Shaping a minibinder against a DUF296 domain-containing protein

A glutamine stands out on a helix of our target, where aromatic, charged and small side chains from the binder all converge on it. The target is a DUF296 domain-containing protein from a Euryarchaeota archaeon, and the binder is a 92-residue minibinder. All structures and binding effects here are computational predictions, and only experiment could confirm them.

Target sequence: MESAREGCHIILKLGDGEDVFNSLEIILEQYRLKGALVLSGIGMLRDFEIGYFDGKKYQNEAHEEPHELVSLHGSISTEGGLVIHLHAALAGKDHSLIGGHLHKATACIVNEIVLSAVEETRMERAPDPSTGLKLLHLGD

Starting binder: GEAFERLASFLRKEFRELFAIAKNDKERDALAKLRVKSHALMQSMSDEQLEKAYEKLSKLDFDDLKEKFKKHGGKVDKIYDILQEVKKEDNQ

A model of the two together, with the target as the first chain:
């Protein structure tokens, strides 16, 4: 893993075999961030799981084979407990796209990720009574 | 599994304490790199290897390790060296 900060942006390079979620947690500790936006992510992922929320629970799909990471977006918050909320679009060998809520992923070959530090806005997550999902709440 | 999560939870706690005593950006970067590669190595280990690694790491004097980190700046390679040692033992 390599990273550099330029203003509010953190440029992150993950190497082969590095865990995406674990690495993002470490970046929050390294840069002492309470929250961040994931503005972009490209590269390849393997051993990833995507979900679709059907209104009651996630319908999950696991993939071992490498896919091109076409899009990675989300937010990271620490108030109410660490939540790394990511959605991904991934292309297989045939260039067909799959995607959804990303539960886990391993960087394959390389990932290039851009974060934006959120230092003034309070981002908090709390369980929603109707869905059980940890929903985002914004404050000052 | 259970063996992975126990070791991961242990190392998360110990690395959090090391981050808290880090003096500058260089030391924090070194800790981040060490934690990431340690986690990646753990993902390649069997449950038996993970249990053995936990046993060895839980016996380290972490107060001494933090003292050395403060004096020598930024490098705590002993954690990773133990993981590598355990990984290699099954290849012999």
């Amino acid at each position: 893993m390599e990273s550099a900060r330029e203003g509010c942006h953190i440029i992150l390079k993950l190497g082969d075999g590095e865990d995406v979620f674990n690495s993002l947690e470490i970046i929050l500790e390294q840069y002492r961030l309470k929250g961040a936006l994931v503005l972009s992510g490209i590269g390849m992922l393997r051993d990833f799981e995507i979900g679709y929320f059907d209104g009651k629970k996630y319908q999950n799909e696991a993939h071992e084979e490498p896919h091109e990471l076409v899009s990675l977006h989300g937010s990271i918050s620490t108030e109410g407990g660490l939540v790394i909320h990511l959605h991904a679009a991934l292309a297989g060998k045939d260039h067909s796209l799959i995607g959804g809520h990303l539960h886990k992923a391993t960087a394959c070959i390389v990932n290039e990720i851009v974060l934006s530090a959120v230092e003034e806005t309070r981002m908090e997550r709390a369980p929603d009574p109707s869905t059980g999902l940890k929903l985002l709440h914004l404050g000052d | 599994g259970e063996a992975f999560e126990r070791l991961a939870s242990f190392l998360r706690k110990e690395f959090r304490e090391l981050f808290a005593i880090a003096k500058n950006d260089k030391e924090r970067d070194a800790l981040a790199k060490l934690r990431v590669k340690s986690h990646a190595l753990m993902q390649s280990m069997s449950d038996e290897q993970l249990e053995k690694a936990y046993e060895k790491l839980s016996k380290l004097d972490f107060d001494d390790l933090k003292e050395k980190f403060k004096k020598h700046g930024g490098k705590v390679d002993k954690i990773y060296d133990i993981l590598q040692e355990v990984k290699k033992e099954d290849n012999q």

That glutamine is the target's Q30. At the start, the binder's F19, R28 and A32 rest against it, and the binder's D29 forms a hydrogen bond with it. Nearby, binder residues R12 and R35 form salt bridges with the target's E25. Further along the binder's second helix, V36 meets target M1, E18 and I26, H39 meets target D19 and N22, and Q43 hydrogen-bonds to target D19. Each step makes one or more replacements in the binder and is compared with the incumbent, the best design so far.

Step 1. We begin with F19->Y, and the predicted effect is negative. On the binder's first helix, phenylalanine lies against the target's E29 and Q30. Tyrosine keeps E29 but loses Q30, and the binder's R28 comes away from Q30 too. The added hydroxyl may shift the ring enough to disturb its neighbours. The starting design remains the incumbent.

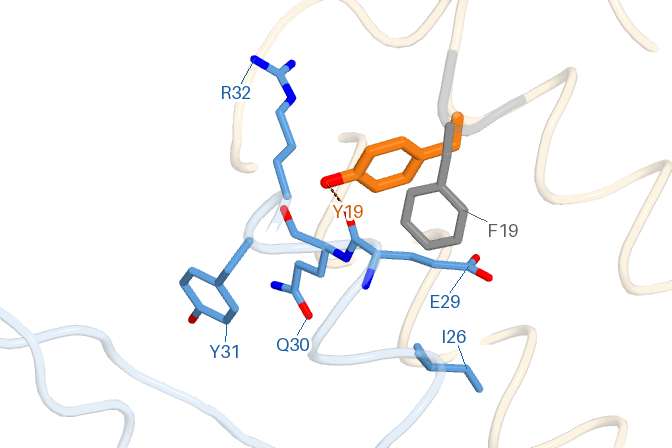
F19->Y beside target E29 and Q30, with the old side chain gray, the new one orange and target residues blue. In every panel, a dashed line is a polar contact in that particular model; the discussion ignores those that don't recur across predictions.

Step 2. With D29->P, in the second helix, the predicted effect is also negative. Aspartate hydrogen-bonds to the target's Q30, whereas proline can only lean against it. The binder's R28 gains hydrogen bonds to the backbone of target E29 and Q30 and contact with target R32, yet the design still falls behind. The lost aspartate bond is a plausible cost, so D29 stays.

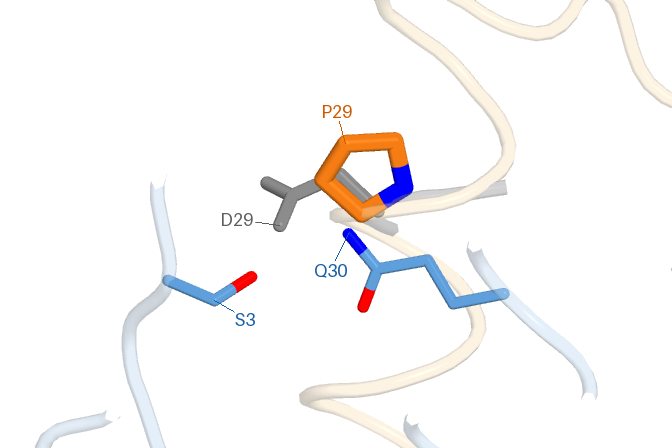
D29->P with target S3 and Q30.

Step 3. Next comes F19->L/R35->Y/V36->R, whose predicted effect is strongly negative. These replacements remove the ring beside target Q30, give up a salt bridge to target E25, and put a long charged chain where valine meets target M1, E18 and I26. The variant has no reliable placement on the target, and we cannot divide the blame. The incumbent stands.

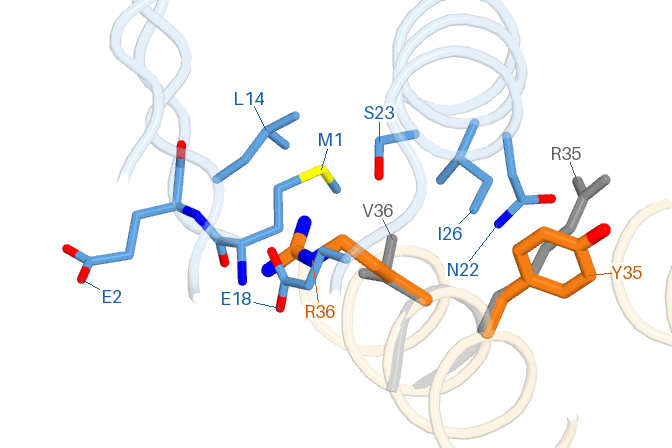
R35->Y/V36->R overlaid on the incumbent's pose, near target M1, E18, N22 and I26.

Step 4. For V36->S, the predicted effect is positive. Valine, in the second helix, presses against the target's M1, E18 and I26. Serine keeps M1, lets go of I26 and hydrogen-bonds to E18, while the binder's R12 gains close contact with target E25. A smaller side chain may fit more easily here, and a hydroxyl is a reasonable neighbour for a carboxylate. This becomes the incumbent, and S36 is carried forward.

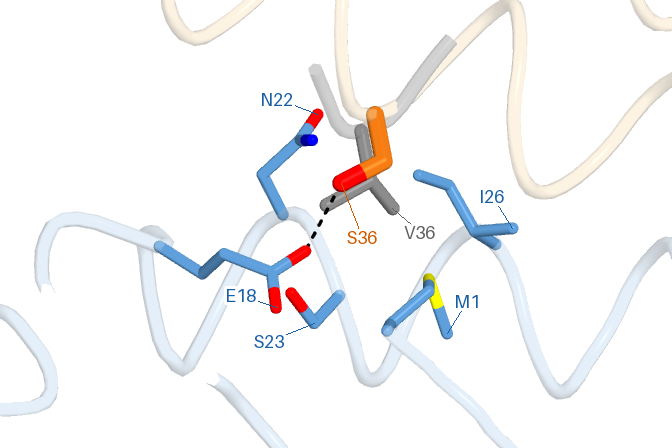
V36->S among target M1, E18 and I26.

Step 5. R12->W has a strongly negative predicted effect. Arginine reaches from the first helix to lie along the target's E25 and pair with its charge. Tryptophan is bulky, rigid and neutral, and with it no dependable binding pose emerges. The lost charge, the added bulk or both could be responsible. We keep the arginine.

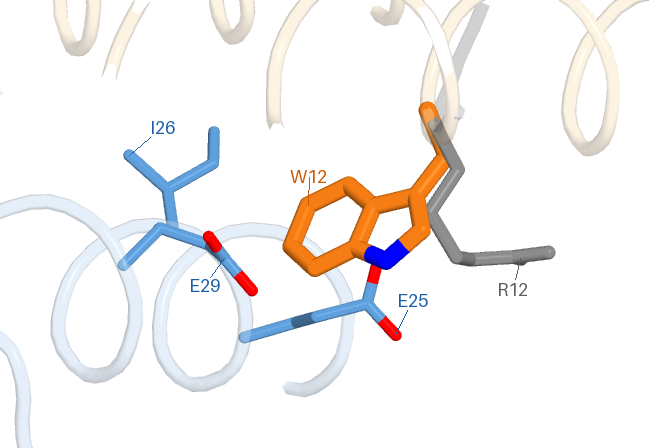
R12->W overlaid on the incumbent's pose, near target E25, I26 and E29.

Step 6. Now take D29->I, where the predicted effect is large and negative. Isoleucine's side chain cannot make aspartate's hydrogen bond to the target's Q30, and the resulting complex is too uncertain to read contacts from. Both this and the proline remove a polar partner for the glutamine, which suggests that the bond matters. D29 is retained.

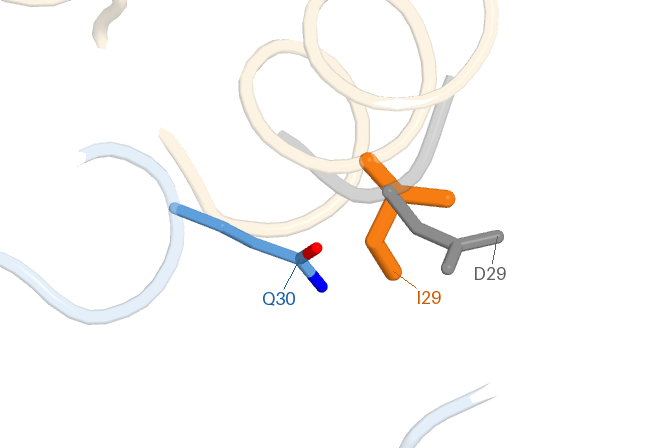
D29->I beside target Q30.

Step 7. The combination R12->Q/R28->F/A32->L gives a sharply negative predicted effect. Glutamine removes the charge that pairs with target E25, while phenylalanine and leucine bring hydrophobic bulk to positions that touch target Q30. The binder no longer settles convincingly on the site. Any of these replacements could be at fault, and none is kept.

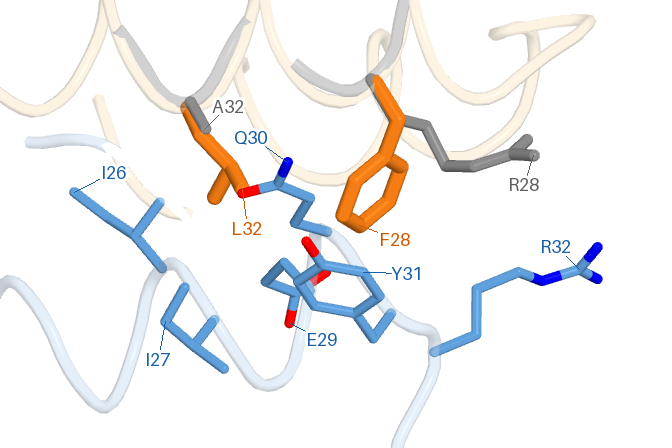
R28->F/A32->L overlaid on the incumbent's pose, near target I26, E29, Q30 and R32.

Step 8. With R12->K/R35->S/H72->N, the predicted effect is positive. Lysine preserves the salt bridge to the target's E25, though it loses arginine's close packing there. Serine at 35 gives up E25 altogether but still touches target I26. Binder position 72, in a loop, has no lasting contact with the target before or after.

Perhaps one positive partner is enough for E25, and a shorter residue at 35 relieves crowding. We cannot credit any one replacement, because they arrive together. All three pass into the new incumbent.

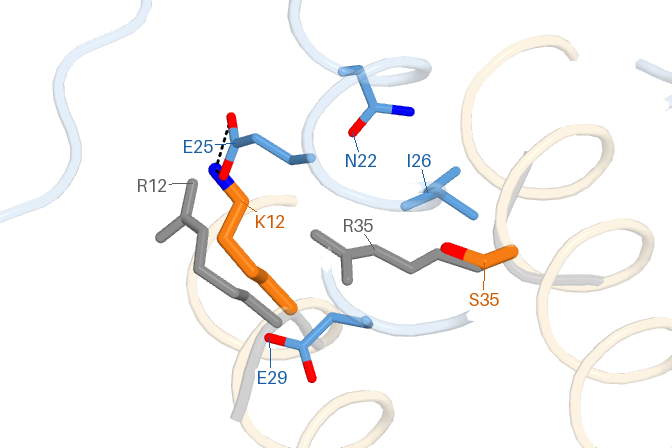
R12->K/R35->S with target N22, E25, I26 and E29.

Step 9. Q43->M leaves predicted binding essentially unchanged. By now this glutamine, far along the second helix, only grazes the target's G17 and D19. Methionine brushes the same residues and target T106. With so little contact, polar and nonpolar chains seem to serve about equally well. The incumbent keeps Q43.

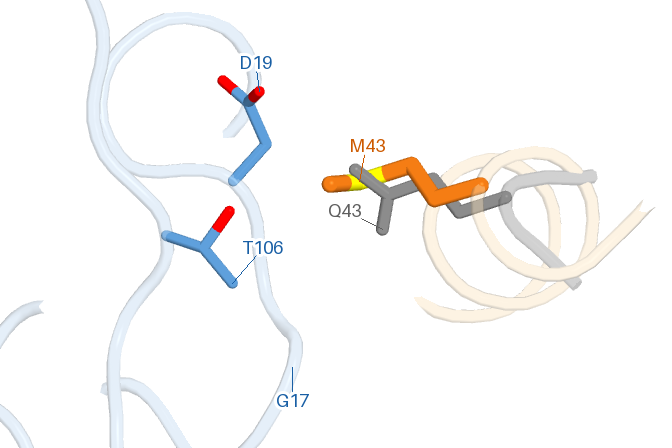
Q43->M near target G17, D19 and T106.

Step 10. For F19->N, the predicted effect is strongly negative. Phenylalanine lays a broad, flat face against the target's E29 and Q30, and even such polar residues have methylene groups for a ring to rest on. Asparagine is short and polar, and the variant finds no trustworthy pose. The likely cost is that lost surface, so F19 stays.

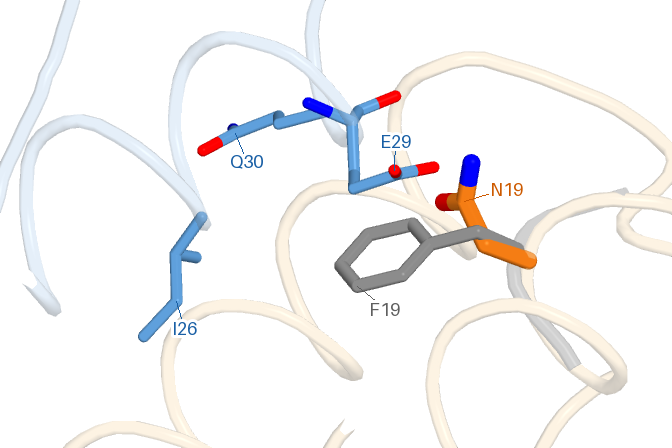
F19->N overlaid on the incumbent's pose, near target I26, E29 and Q30.

Step 11. We try S36->A, and the predicted effect is about neutral. Alanine still touches the target's M1 but has no hydroxyl to offer target E18. That refines our reading of step 4: if the hydrogen bond can go at so little cost, serine's advantage over valine probably comes mostly from its size. S36 remains in the incumbent.

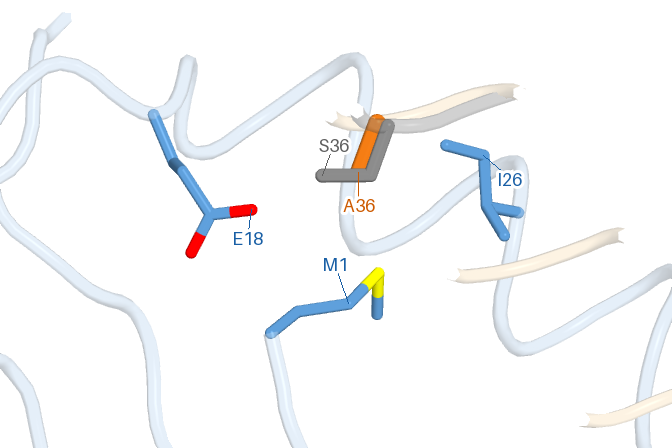
S36->A with target M1, E18 and I26.

Step 12. A32->F brings a large negative predicted effect. The binder's alanine sits directly against the target's Q30, offering just a methyl group. With phenylalanine there, the binder cannot be placed with any assurance. The simplest inference is that the helices approach too closely to admit a ring. We keep A32.

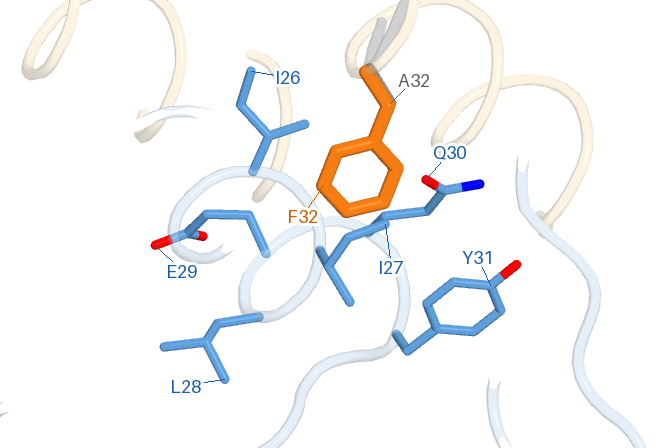
A32->F overlaid on the incumbent's pose, near target I26, I27, E29 and Q30.

Step 13. For F19->V/R28->K/A32->G, the predicted effect is again strongly negative. Each original residue touches target Q30, and each replacement is smaller. Glycine also tends to weaken a helix. No credible pose results, possibly because too much of the surface around the glutamine is gone, though the individual contributions are unknown. The incumbent holds.

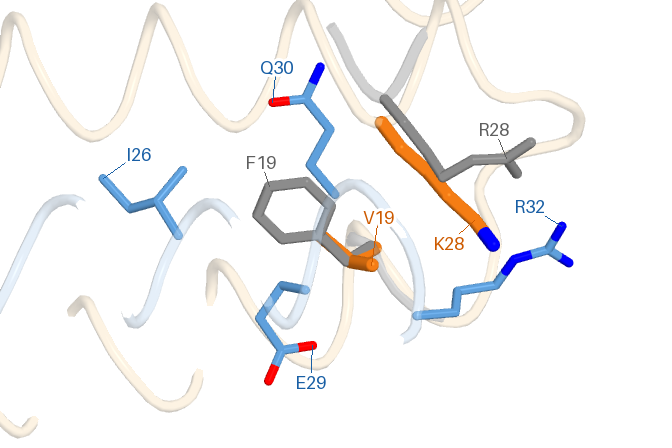
F19->V/R28->K overlaid on the incumbent's pose, near target E29, Q30 and R32.

Step 14. Consider K33->L: its predicted effect is strongly negative. Lysine, on the second helix, makes only glancing contact with the target's M1, and leucine does the same. The contacts do not explain this result. K33 stays.

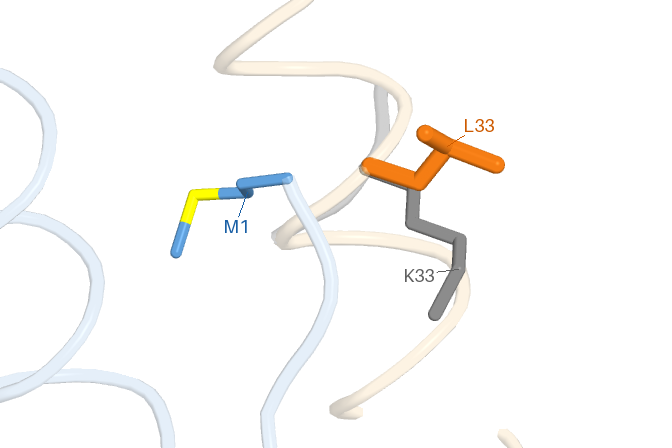
K33->L near target M1.

Step 15. On its own, F19->L has a strongly negative predicted effect. Leucine keeps contact with the target's E29 but loses Q30, and the binder's R28 loses Q30 as well, just as with tyrosine. Being hydrophobic is apparently not enough. Tyrosine, asparagine and leucine all fall short, which points to the particular shape of phenylalanine, and we retain it.

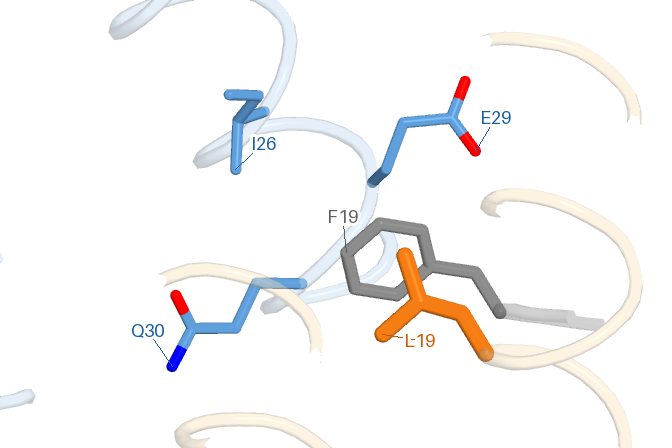
F19->L beside target I26, E29 and Q30.

Step 16. With A32->E, the predicted effect is heavily negative. A longer, charged chain replaces the methyl against target Q30, and the binding pose becomes uncertain. Glutamate could in principle hydrogen-bond to a glutamine, but it needs room to do so. Since phenylalanine fares similarly with very different chemistry, size is the likely common problem. Alanine stays.

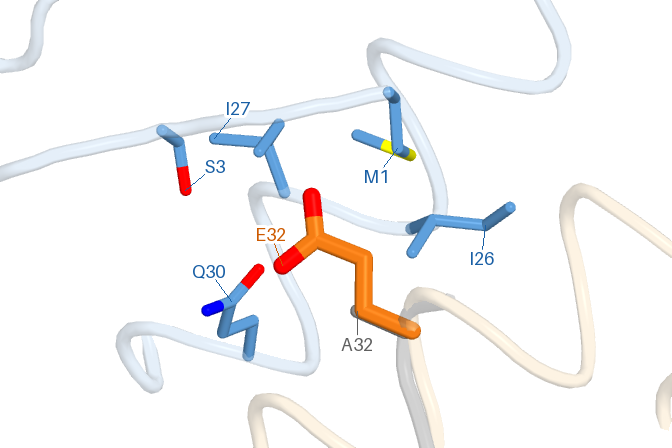
A32->E overlaid on the incumbent's pose, near target I26, I27 and Q30.

Step 17. The predicted effect of R28->E/A32->G/S36->K is strongly negative. The binder's R28 lies near the target's R32, a like charge, so glutamate might seem attractive. But this variant also removes the methyl against target Q30 and puts a long chain in serine's place by target M1 and E18. It yields no reliable pose and cannot tell us about the charge reversal alone. Nothing is carried forward.

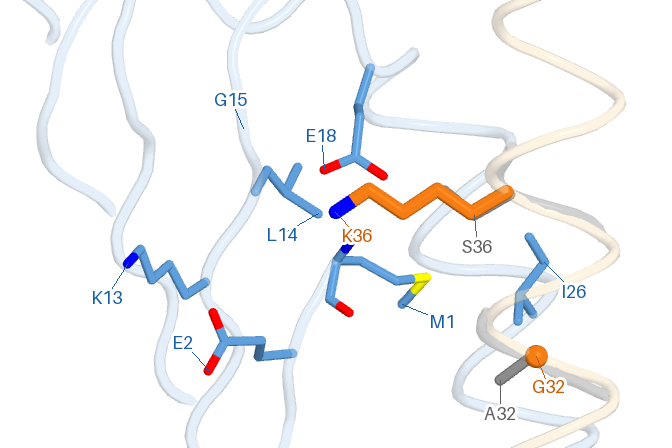
A32->G/S36->K overlaid on the incumbent's pose, near target M1, E18 and I26.

Step 18. Turning to A40->K, the predicted effect is positive. Alanine, on the second helix, makes no sustained contact with the target. Lysine reaches a target loop, hydrogen-bonding to the backbone of D16 and lying against G17. Its length appears to extend the interface, and a positive charge plausibly suits a loop carrying D16, E18 and D19. K40 joins the new incumbent.

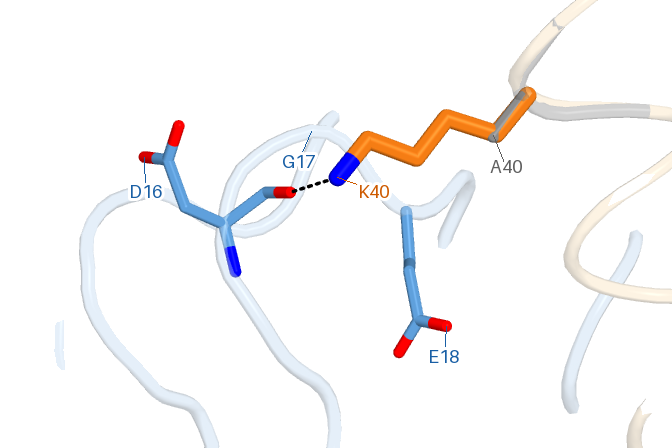
A40->K with target D16, G17 and E18.

Step 19. R28->H has a large negative predicted effect. Arginine rests on the target's Q30 despite the nearby positive charge of target R32. Histidine is shorter and mostly neutral, so it should ease that repulsion, yet no convincing pose is found. Arginine's reach along Q30 may be worth more than the repulsion costs. R28 stays.

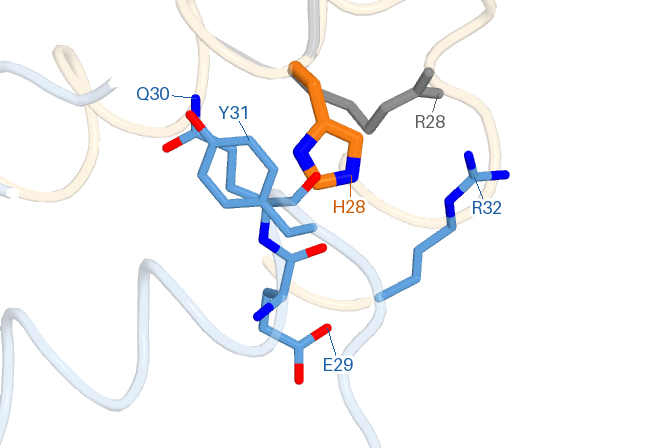
R28->H overlaid on the incumbent's pose, near target E29, Q30 and R32.

The best design is the incumbent from step 18, carrying R12->K/R35->S/V36->S/A40->K/H72->N. Its predicted binding is far better than that of the starting design, and its interface is modelled with confidence.

Final binder: GEAFERLASFLKKEFRELFAIAKNDKERDALAKLSSKSHKLMQSMSDEQLEKAYEKLSKLDFDDLKEKFKKNGGKVDKIYDILQEVKKEDNQ

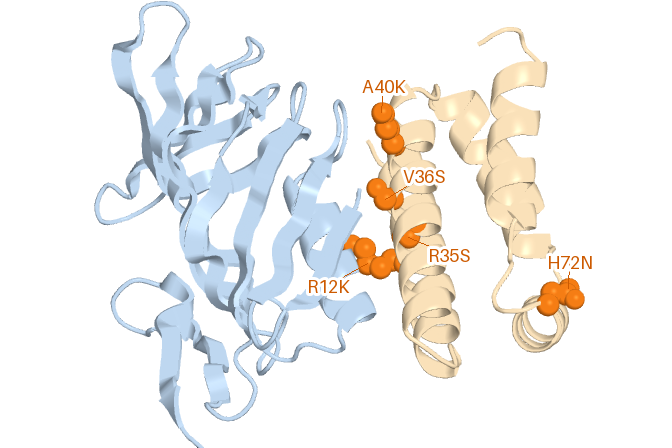
The final complex, with the target pale blue, the binder pale orange and the side chains that differ from the start as orange spheres.

So what does this target want? Around its Q30, the predictions favor phenylalanine at binder position 19, arginine at 28, a hydrogen-bonding aspartate at 29 and a small alanine at 32. They disfavor other shapes at 19, histidine at 28, nonpolar replacements at 29 and bulk at 32.

Along the acidic face of that helix, they favor positive partners: the binder's K12 pairs with target E25, and its R16, never varied, pairs with target E29. Tryptophan at 12 is best avoided. Toward the target's I26, M1 and E18, they favor serine or alanine at 36, and accommodate serine at 35, which was tried only in combination. Beyond these, the binder's untested H39 hydrogen-bonds to target N22, and a long lysine at 40 is favored for reaching target D16 and G17. Position 43 accepts glutamine or methionine, while the predictions argue for keeping K33, even though its contacts do not tell us why.